Side-chain replacements in a minibinder against a YwgA family protein

The binder covers a largely helical surface on a YwgA family protein from Bacillales. This surface includes the target's amino terminus and a hydrophobic patch rich in phenylalanine, bordered by glutamates, a lysine and an arginine. The binder has 74 residues and meets it with two helices. All structures and binding changes described here are computational predictions, not observations.

Target sequence: MLEQHIKVMSLLQKAGDITGRKKLQKMIYIGKKLGMPFYEKYDFRRYGPYSEELSLRLEELHQFGFISEVREEKAGYHQYRYELAPMGEHFLAGKAERATFAEQETIITEMNACSSKFLELISTVLFLEPARKEEVIRKVHTLKKTQNYSGEDIDRAYSYIERWKQQAK

Starting binder: MSREGKAMMKRFRKILKDLAEEMSDPDGDKEYVREELRLFLAIVEFRKRRARDPEVRRELEELLRMIRAVLRRS

Here is the predicted structure of the unmutated complex.
């Protein structure tokens, strides 16, 4: 239970800030699929992977004062930015043995550099495993029709996944 | 006590209730629950040391006593 709060804080420590609730959901789902020790139960929804457990955990971390959730106004919509609060940084520093993602920092920072749209594609490919690439291409075009992913986008998603899986070994 | 302090304390009390119930479960993993209680103790101690509101500090002190009592009975 509380160990998973530490895991989320450790991910934020390595990522810096993460812009978007859905992006954070995708990042933790992808991390989980790559073998990182996240145990939140996920459903695959219209806009990608979603975990109610993670949402509750984020709310608790905010209530503890360990993370900040900043609402940012964009043209026509609202967006949330997540990062460790100073109090969360201090707590995590005192628990250095539990801050576990030093070896995954490159994967985490690369995920955070990706757009939410591209992470949605990556998470979809991972969700469809072990389906063959040809079947994945057909399902992506059906399930994610409105995203207009190209064959080049899908090839790029496979390249990222293969590289990340090799780094996770 | 502030609205934020009330929300935090409500959540902390819920966590203790849930962990104490798990500790009482004869089929539960008691050592896992003890480790969770130790981590919870550390979180609450950390928050108490930084509490500015005396009422919040008193609430956290009481919570720490309850957590330690559950650990001693385990």
């Amino acid at each position: 239970m509380l160990e998973q709060h530490i895991k989320v804080m450790s991910l934020l420590q390595k990522a810096g800030d993460i812009t978007g609730r859905k992006k954070l959901q995708k990042m933790i789902y992808i991390g989980k699929k790559l073998g990182m020790p996240f145990y939140e139960k996920y459903d695959f929804r219209r806009y990608g992977p979603y975990s109610e457990e993670l949402s509750l955990r984020l709310e608790e971390l905010h209530q503890f004062g360990f993370i900040s959730e900043v609402r940012e106004e964009k043209a026509g919509y609202h967006q949330y930015r997540y990062e460790l609060a100073p109090m969360g940084e201090h707590f995590l520093a005192g628990k250095a043995e539990r801050a576990t993602f030093a070896e995954q920092e490159t994967i985490i920072t690369e995920m955070n550099a990706c757009s939410s749209k591209f992470l949605e594609l990556i998470s979809t490919v991972l969700f469809l495993e072990p389906a063959r690439k040809e079947e994945v291409i057909r399902k992506v075009h059906t399930l994610k029709k409105t995203q207009n992913y190209s064959g080049e986008d899908i090839d790029r998603a496979y390249s990222y996944i293969e590289r990340w899986k090799q780094q996770a070994k | 006590m502030s609205r934020e302090g009330k929300a935090m304390m409500k959540r902390f009390r819920k966590i203790l209730k849930d962990l104490a119930e798990e500790m009482s479960d004869p089929d539960g993993d008691k050592e896992y629950v003890r480790e969770e209680l130790r981590l919870f103790l550390a979180i609450v101690e950390f928050r108490k040391r930084r509490a500015r509101d005396p009422e919040v500090r008193r609430e956290l002190e009481e919570l720490l006593r309850m957590i330690r009592a559950v650990l001693r009975r385990s």

On the binder's first helix, Phe12, Ile15 and Leu19 together cover target Phe64, Leu2 and Met1, while Arg11 forms a salt bridge with target Glu60. On the second, Glu36 hydrogen bonds to the backbone of the target's first three residues, and Ile43 and Phe46 rest against target Phe66 and Phe91. Each design is made from the best so far, called the baseline, and compared with it.

With L19V in place, the binder is predicted to bind much more loosely. Leu19 lies against target Met1, which the shorter valine hardly reaches, and binder Glu36 also loses its packing against target Leu2. Reach probably matters here, and valine is also less suited to a helix. Leucine stays.

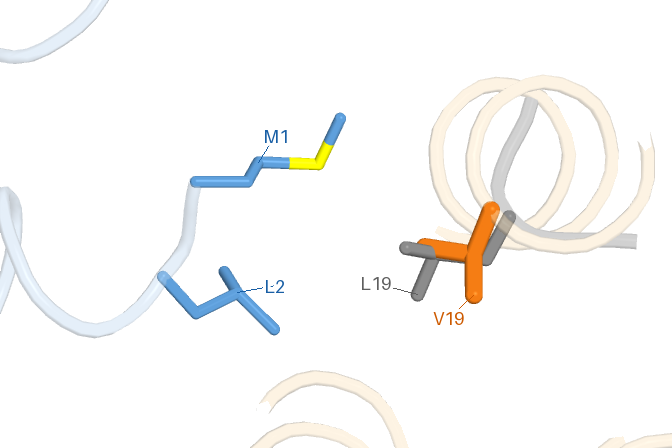
L19V beside target Met1 and Leu2, with the old side chain gray, the new one orange and target residues blue. The close-ups each come from a single predicted structure, whose polar contacts are dashed; the text follows the consensus of the predictions, so the two can differ.

Relative to the baseline, the design with R11Y and F46S is expected to bind far worse. Tyrosine cannot reproduce the salt bridge to target Glu60, and serine lacks the ring that covers target Phe66, Met87, His90 and Phe91. No reliable bound structure emerges, so either loss may be responsible. Both replacements are dropped.

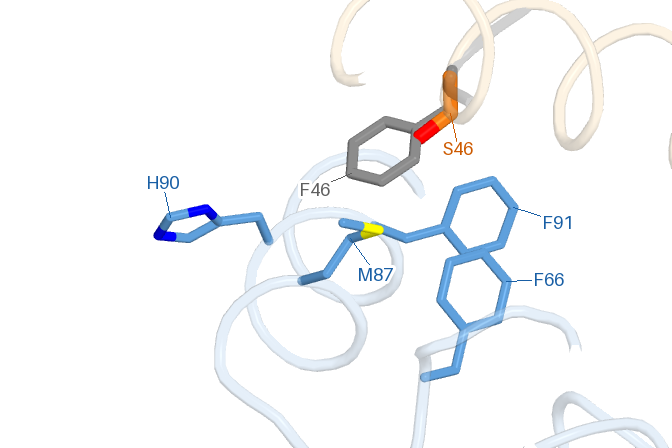
F46S, overlaid on the baseline pose, with target Phe66, Met87, His90 and Phe91.

Modeling suggests that with E36S and F46W the binder loses much of its affinity. Serine is probably too short for the hydrogen bonds that Glu36 makes to the target's terminal backbone, and tryptophan may crowd the aromatic patch. The binder's placement is too uncertain to check either idea, and the baseline stands.

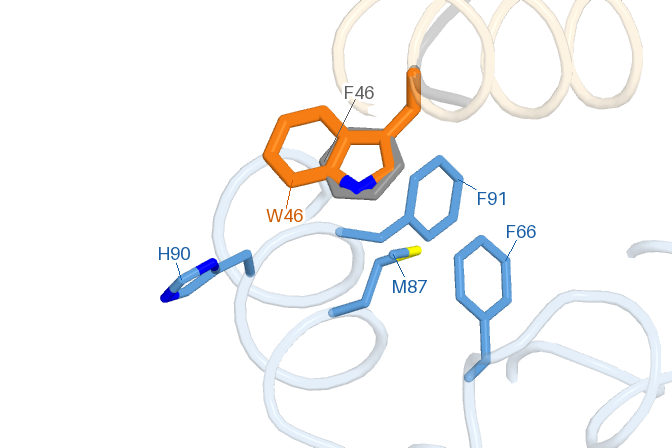
F46W, overlaid on the baseline pose, with target Phe66, Met87, His90 and Phe91.

A42S yields a binder predicted to grip the target more firmly. Ala42, on the second helix, only grazes target Phe91 and Lys95. Serine adds a hydroxyl that hydrogen bonds to that lysine, which probably helps by supplying a polar partner with little added bulk. This design becomes the baseline.

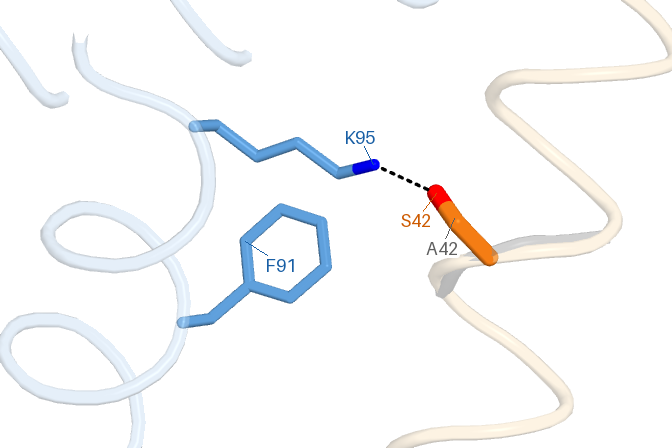
A42S beside target Phe91 and Lys95.

According to the structural model, R47Q decreases binding. Binder Arg47 hydrogen bonds to the backbone of target Phe64 and leans on target Met87. Glutamine keeps the bond but loses the methionine contact, suggesting that arginine's length is useful for packing. Arginine is retained.

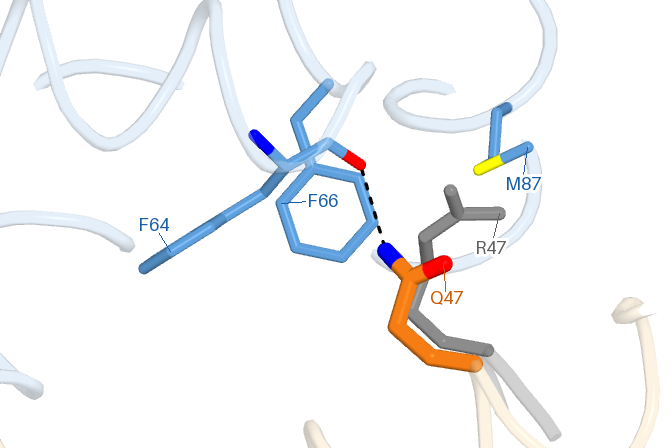
R47Q beside target Phe64, Phe66 and Met87.

Once A7W and S42Y are introduced, the modeled binder holds on much more loosely. Ala7, on the first helix, only brushes target Gln63, whereas tryptophan spreads over Leu56, Glu59, Glu60 and Gln63. Binder Tyr42 lies against target Phe91 and Lys95 but gives up serine's hydrogen bond. Binder Arg11 and Asp18 gain contacts with target Leu56 and Met1, respectively, while Arg11 loses a hydrogen bond to target Gln63. The extra packing apparently fails to repay the lost polar contacts, and neither replacement is kept.

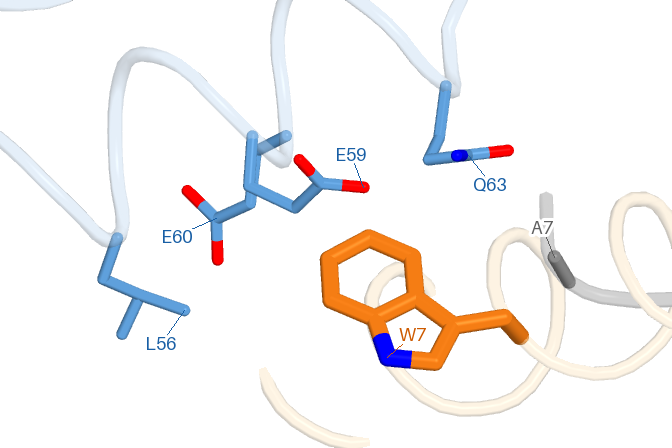
A7W beside target Leu56, Glu59, Glu60 and Gln63.

Compared with the baseline, F40I with S42R is predicted to bind far worse. Binder Phe40 normally touches target Leu2, and isoleucine changes the shape of that contact. Arginine puts a positive charge where Ser42 bonds to target Lys95, which may repel it. Without a dependable pose, both explanations remain conjecture. The pair is discarded.

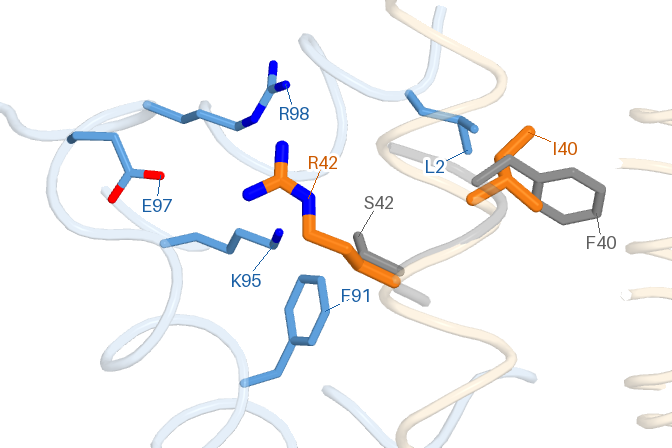
S42R and F40I, overlaid on the baseline pose, with target Leu2, Phe91, Lys95, Glu97 and Arg98.

Modeling suggests a large loss of affinity with L39F and S42Q. Binder Leu39 sits against target Leu2, where a rigid ring may fit poorly, and glutamine may be too long to reproduce serine's bond to target Lys95. The model settles on no clear complex, and the baseline is unchanged.

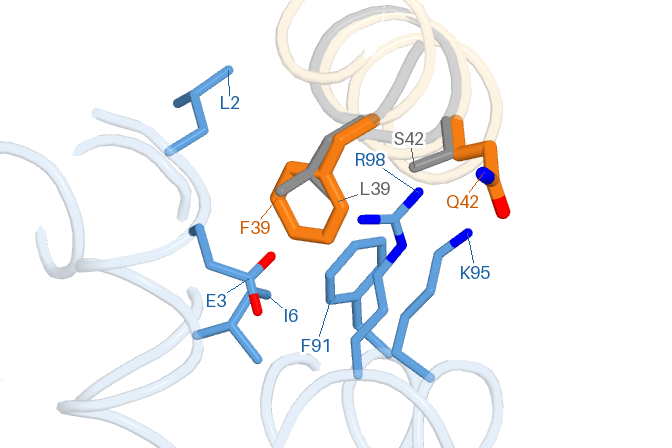
L39F and S42Q, overlaid on the baseline pose, with target Leu2, Glu3, Ile6, Phe91, Lys95 and Arg98.

I15T and R47Y yield a binder expected to grip far less firmly. Threonine offers less hydrophobic surface than Ile15 presents to target Leu2 and Phe64, and tyrosine may be unable to copy the bond from Arg47 to the target backbone. The new contacts cannot be assigned with confidence, and both replacements are set aside.

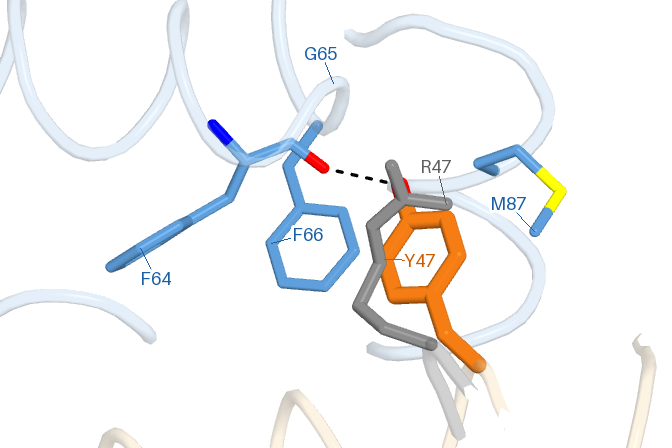
R47Y beside target Phe64, Gly65, Phe66 and Met87.

According to the model, R13N greatly decreases binding. Arg13, on the first helix, has no persistent contact with the target, and the variant has no trustworthy pose, so contacts do not explain the result. Asparagine's low helix propensity is one possible cause. Arginine stays.

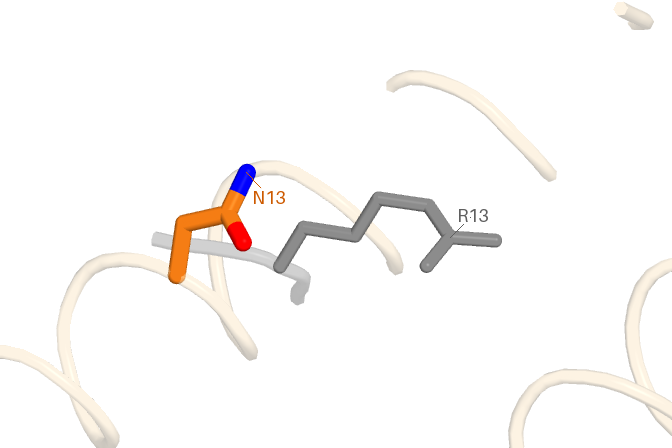
R13N, overlaid on the baseline pose, with no target residue near enough to draw.

With D18R and E35G in place, the binder is predicted to bind more tightly. Neither Asp18 on the first helix nor Glu35 on the second touches the target consistently. Arg18 now reaches target Met1, while Gly35 remains out of contact. The added packing may help, as may removing two negative charges near a site bearing several glutamates, but the replacements cannot be credited separately. Both enter the baseline.

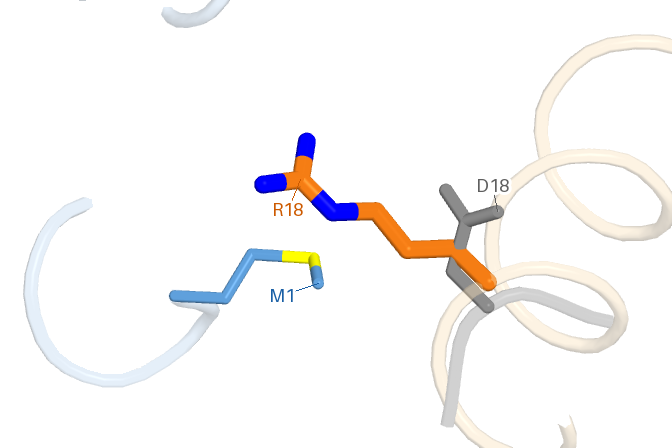
D18R beside target Met1.

Relative to this baseline, M8L with M9I is expected to bind better. On the first helix, Met8 only skims target Gln63, whereas Leu8 settles against target Phe64. Position 9 makes no lasting target contact before or after. Fuller burial of the target's ring is a plausible reason, although an effect of Ile9 within the binder cannot be excluded. Both are carried forward.

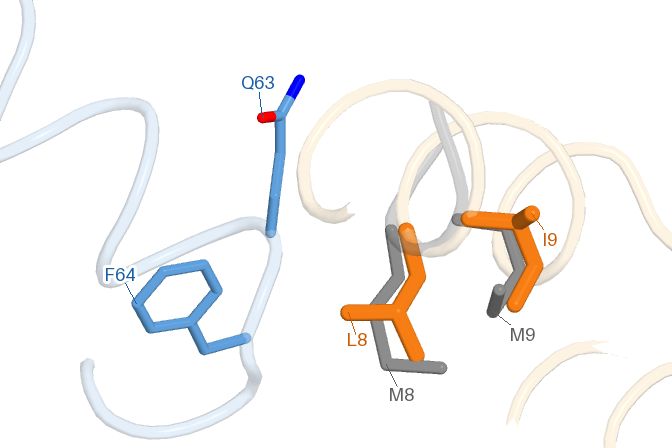
M8L and M9I with target Gln63 and Phe64.

Modeling suggests that with I15M and L19Q the binder loses affinity. Position 15 trades its contact with target Phe64 for one with Leu2, and Gln19 leaves target Met1 and scarcely meets Leu2. Elsewhere, binder Arg11 and Ile43 gain packing against target Phe64 and Leu2, respectively, and binder Arg18 forms a salt bridge with target Glu60. These gains seem to be worth less than the original hydrophobic contacts, and the baseline stands.

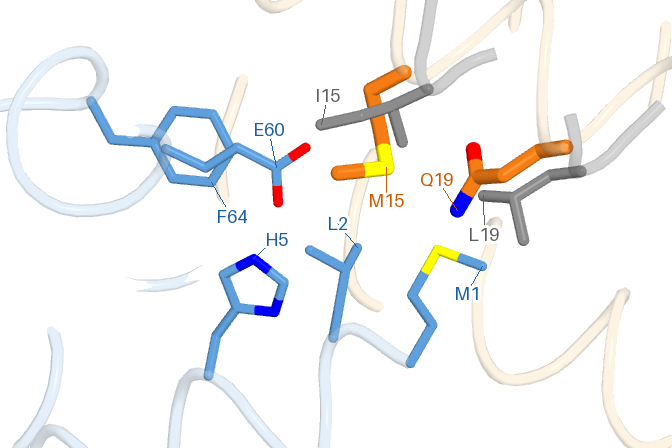
I15M and L19Q with target Met1, Leu2, His5, Glu60 and Phe64.

L39Q yields a binder with a much weaker predicted grip. In the current baseline, Leu39 nestles among target Leu2, Glu3, Ile6 and Arg98. Glutamine makes only glancing contact with Leu2 and Ile6, and binder Leu19 loses its hold on target Met1. A polar amide appears to be a poor substitute in this partly hydrophobic site, and leucine stays.

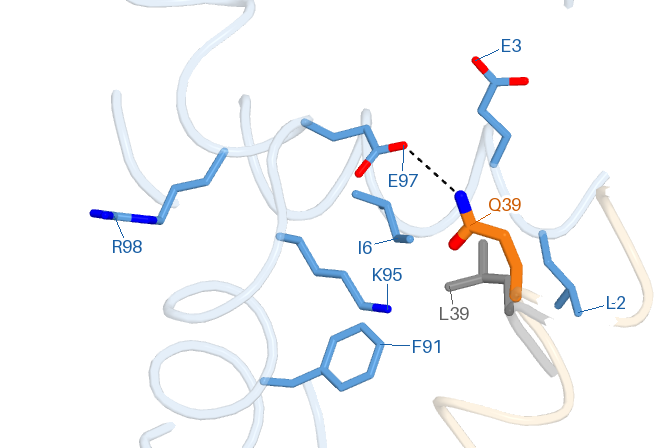
L39Q with target Leu2, Glu3, Ile6, Phe91, Lys95, Glu97 and Arg98.

According to the structural model, E36L with S42A sharply decreases binding. Leucine's side chain cannot hydrogen bond to the backbone of target Met1, Leu2 and Glu3, nor can alanine's to target Lys95. Glutamate suits the start of a target helix, where backbone amides lack partners, so covering that spot with leucine may be costly. The bound arrangement is uncertain, however, and the two effects are not separated. Neither replacement is kept.

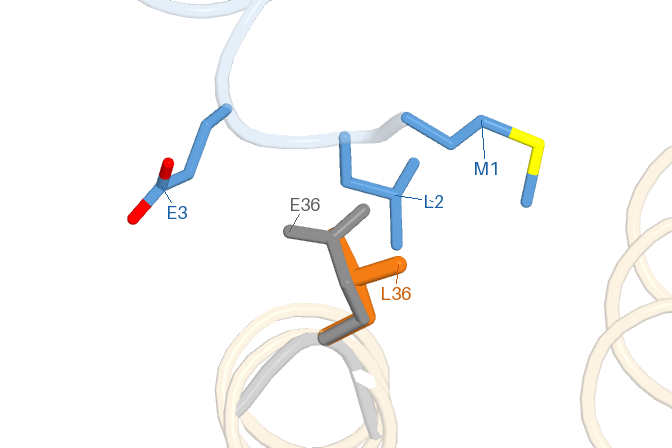
E36L, overlaid on the baseline pose, with target Met1, Leu2 and Glu3.

Once L39Y and I43Y are introduced, computed binding is much looser. Binder Tyr39 keeps leucine's contacts with target Leu2, Glu3 and Ile6 but loses Arg98. Binder Tyr43 still meets target Phe64, Phe66 and Phe91, adds Leu2 and Ile6, and hydrogen bonds to the Leu2 backbone. Yet binder Leu19 parts from target Met1, and binder Glu36 and Ser42 lose their respective bonds to the target's Glu3 backbone and Lys95. The larger rings probably displace neighboring contacts, and both are dropped.

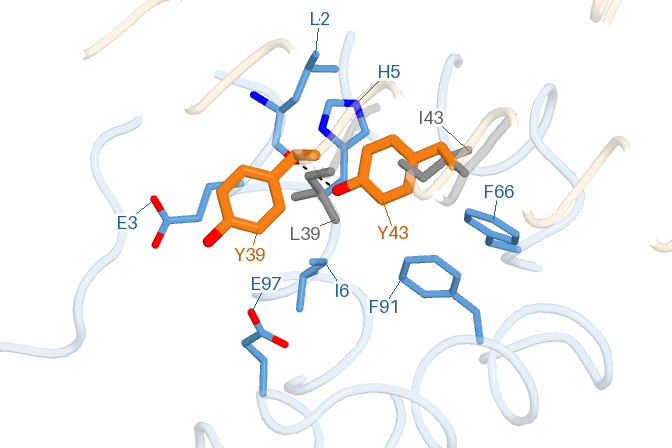
I43Y and L39Y with target Leu2, Glu3, His5, Ile6, Phe66, Phe91 and Glu97.

The best design overall carries M8L, M9I, D18R, E35G and A42S. It is predicted to bind far better than the starting binder, and its interface is modeled with confidence.

Final binder: MSREGKALIKRFRKILKRLAEEMSDPDGDKEYVRGELRLFLSIVEFRKRRARDPEVRRELEELLRMIRAVLRRS

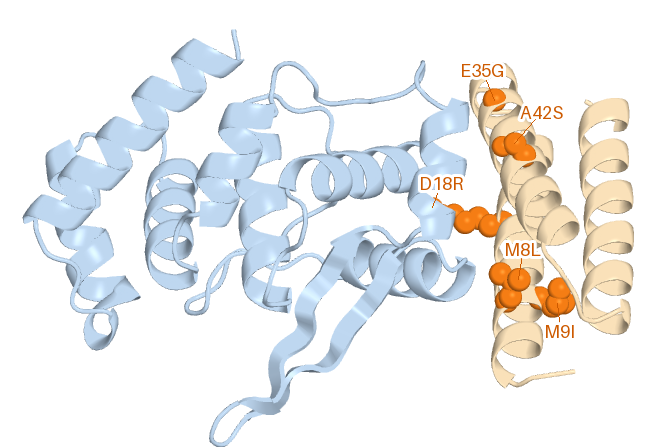
The final complex, with the target pale blue, the binder pale orange and side chains that differ from the start as orange spheres.

Against this target, the predictions favor a closely fitted hydrophobic center. Binder Leu8, Phe12 and Ile15 cover target Phe64, while binder Arg18 and Leu19 have the length to reach target Met1. Binder Leu39 and Phe40 meet target Leu2, and binder Ile43 and Phe46 cover the patch around target Phe66 and Phe91. Around this center they favor well-placed polar groups on the binder: Tyr32 and Glu36 for the target's terminal backbone, Arg11 for its Glu59, Glu60 and Gln63, a small hydroxyl at position 42 for its Lys95, and a long arginine at 47 for its Phe64 backbone and Met87.

Single replacements argue against valine at binder position 19, glutamine at 39 or 47, and asparagine at 13, even though that position lies outside the interface. Paired replacements argue, less directly, against larger side chains at 39, 42 and 43, and against giving up Glu36 or Phe46. On the whole, the predictions favor modest additions that preserve the existing hydrogen bonds and packing over bulky ones that gain contacts at their expense.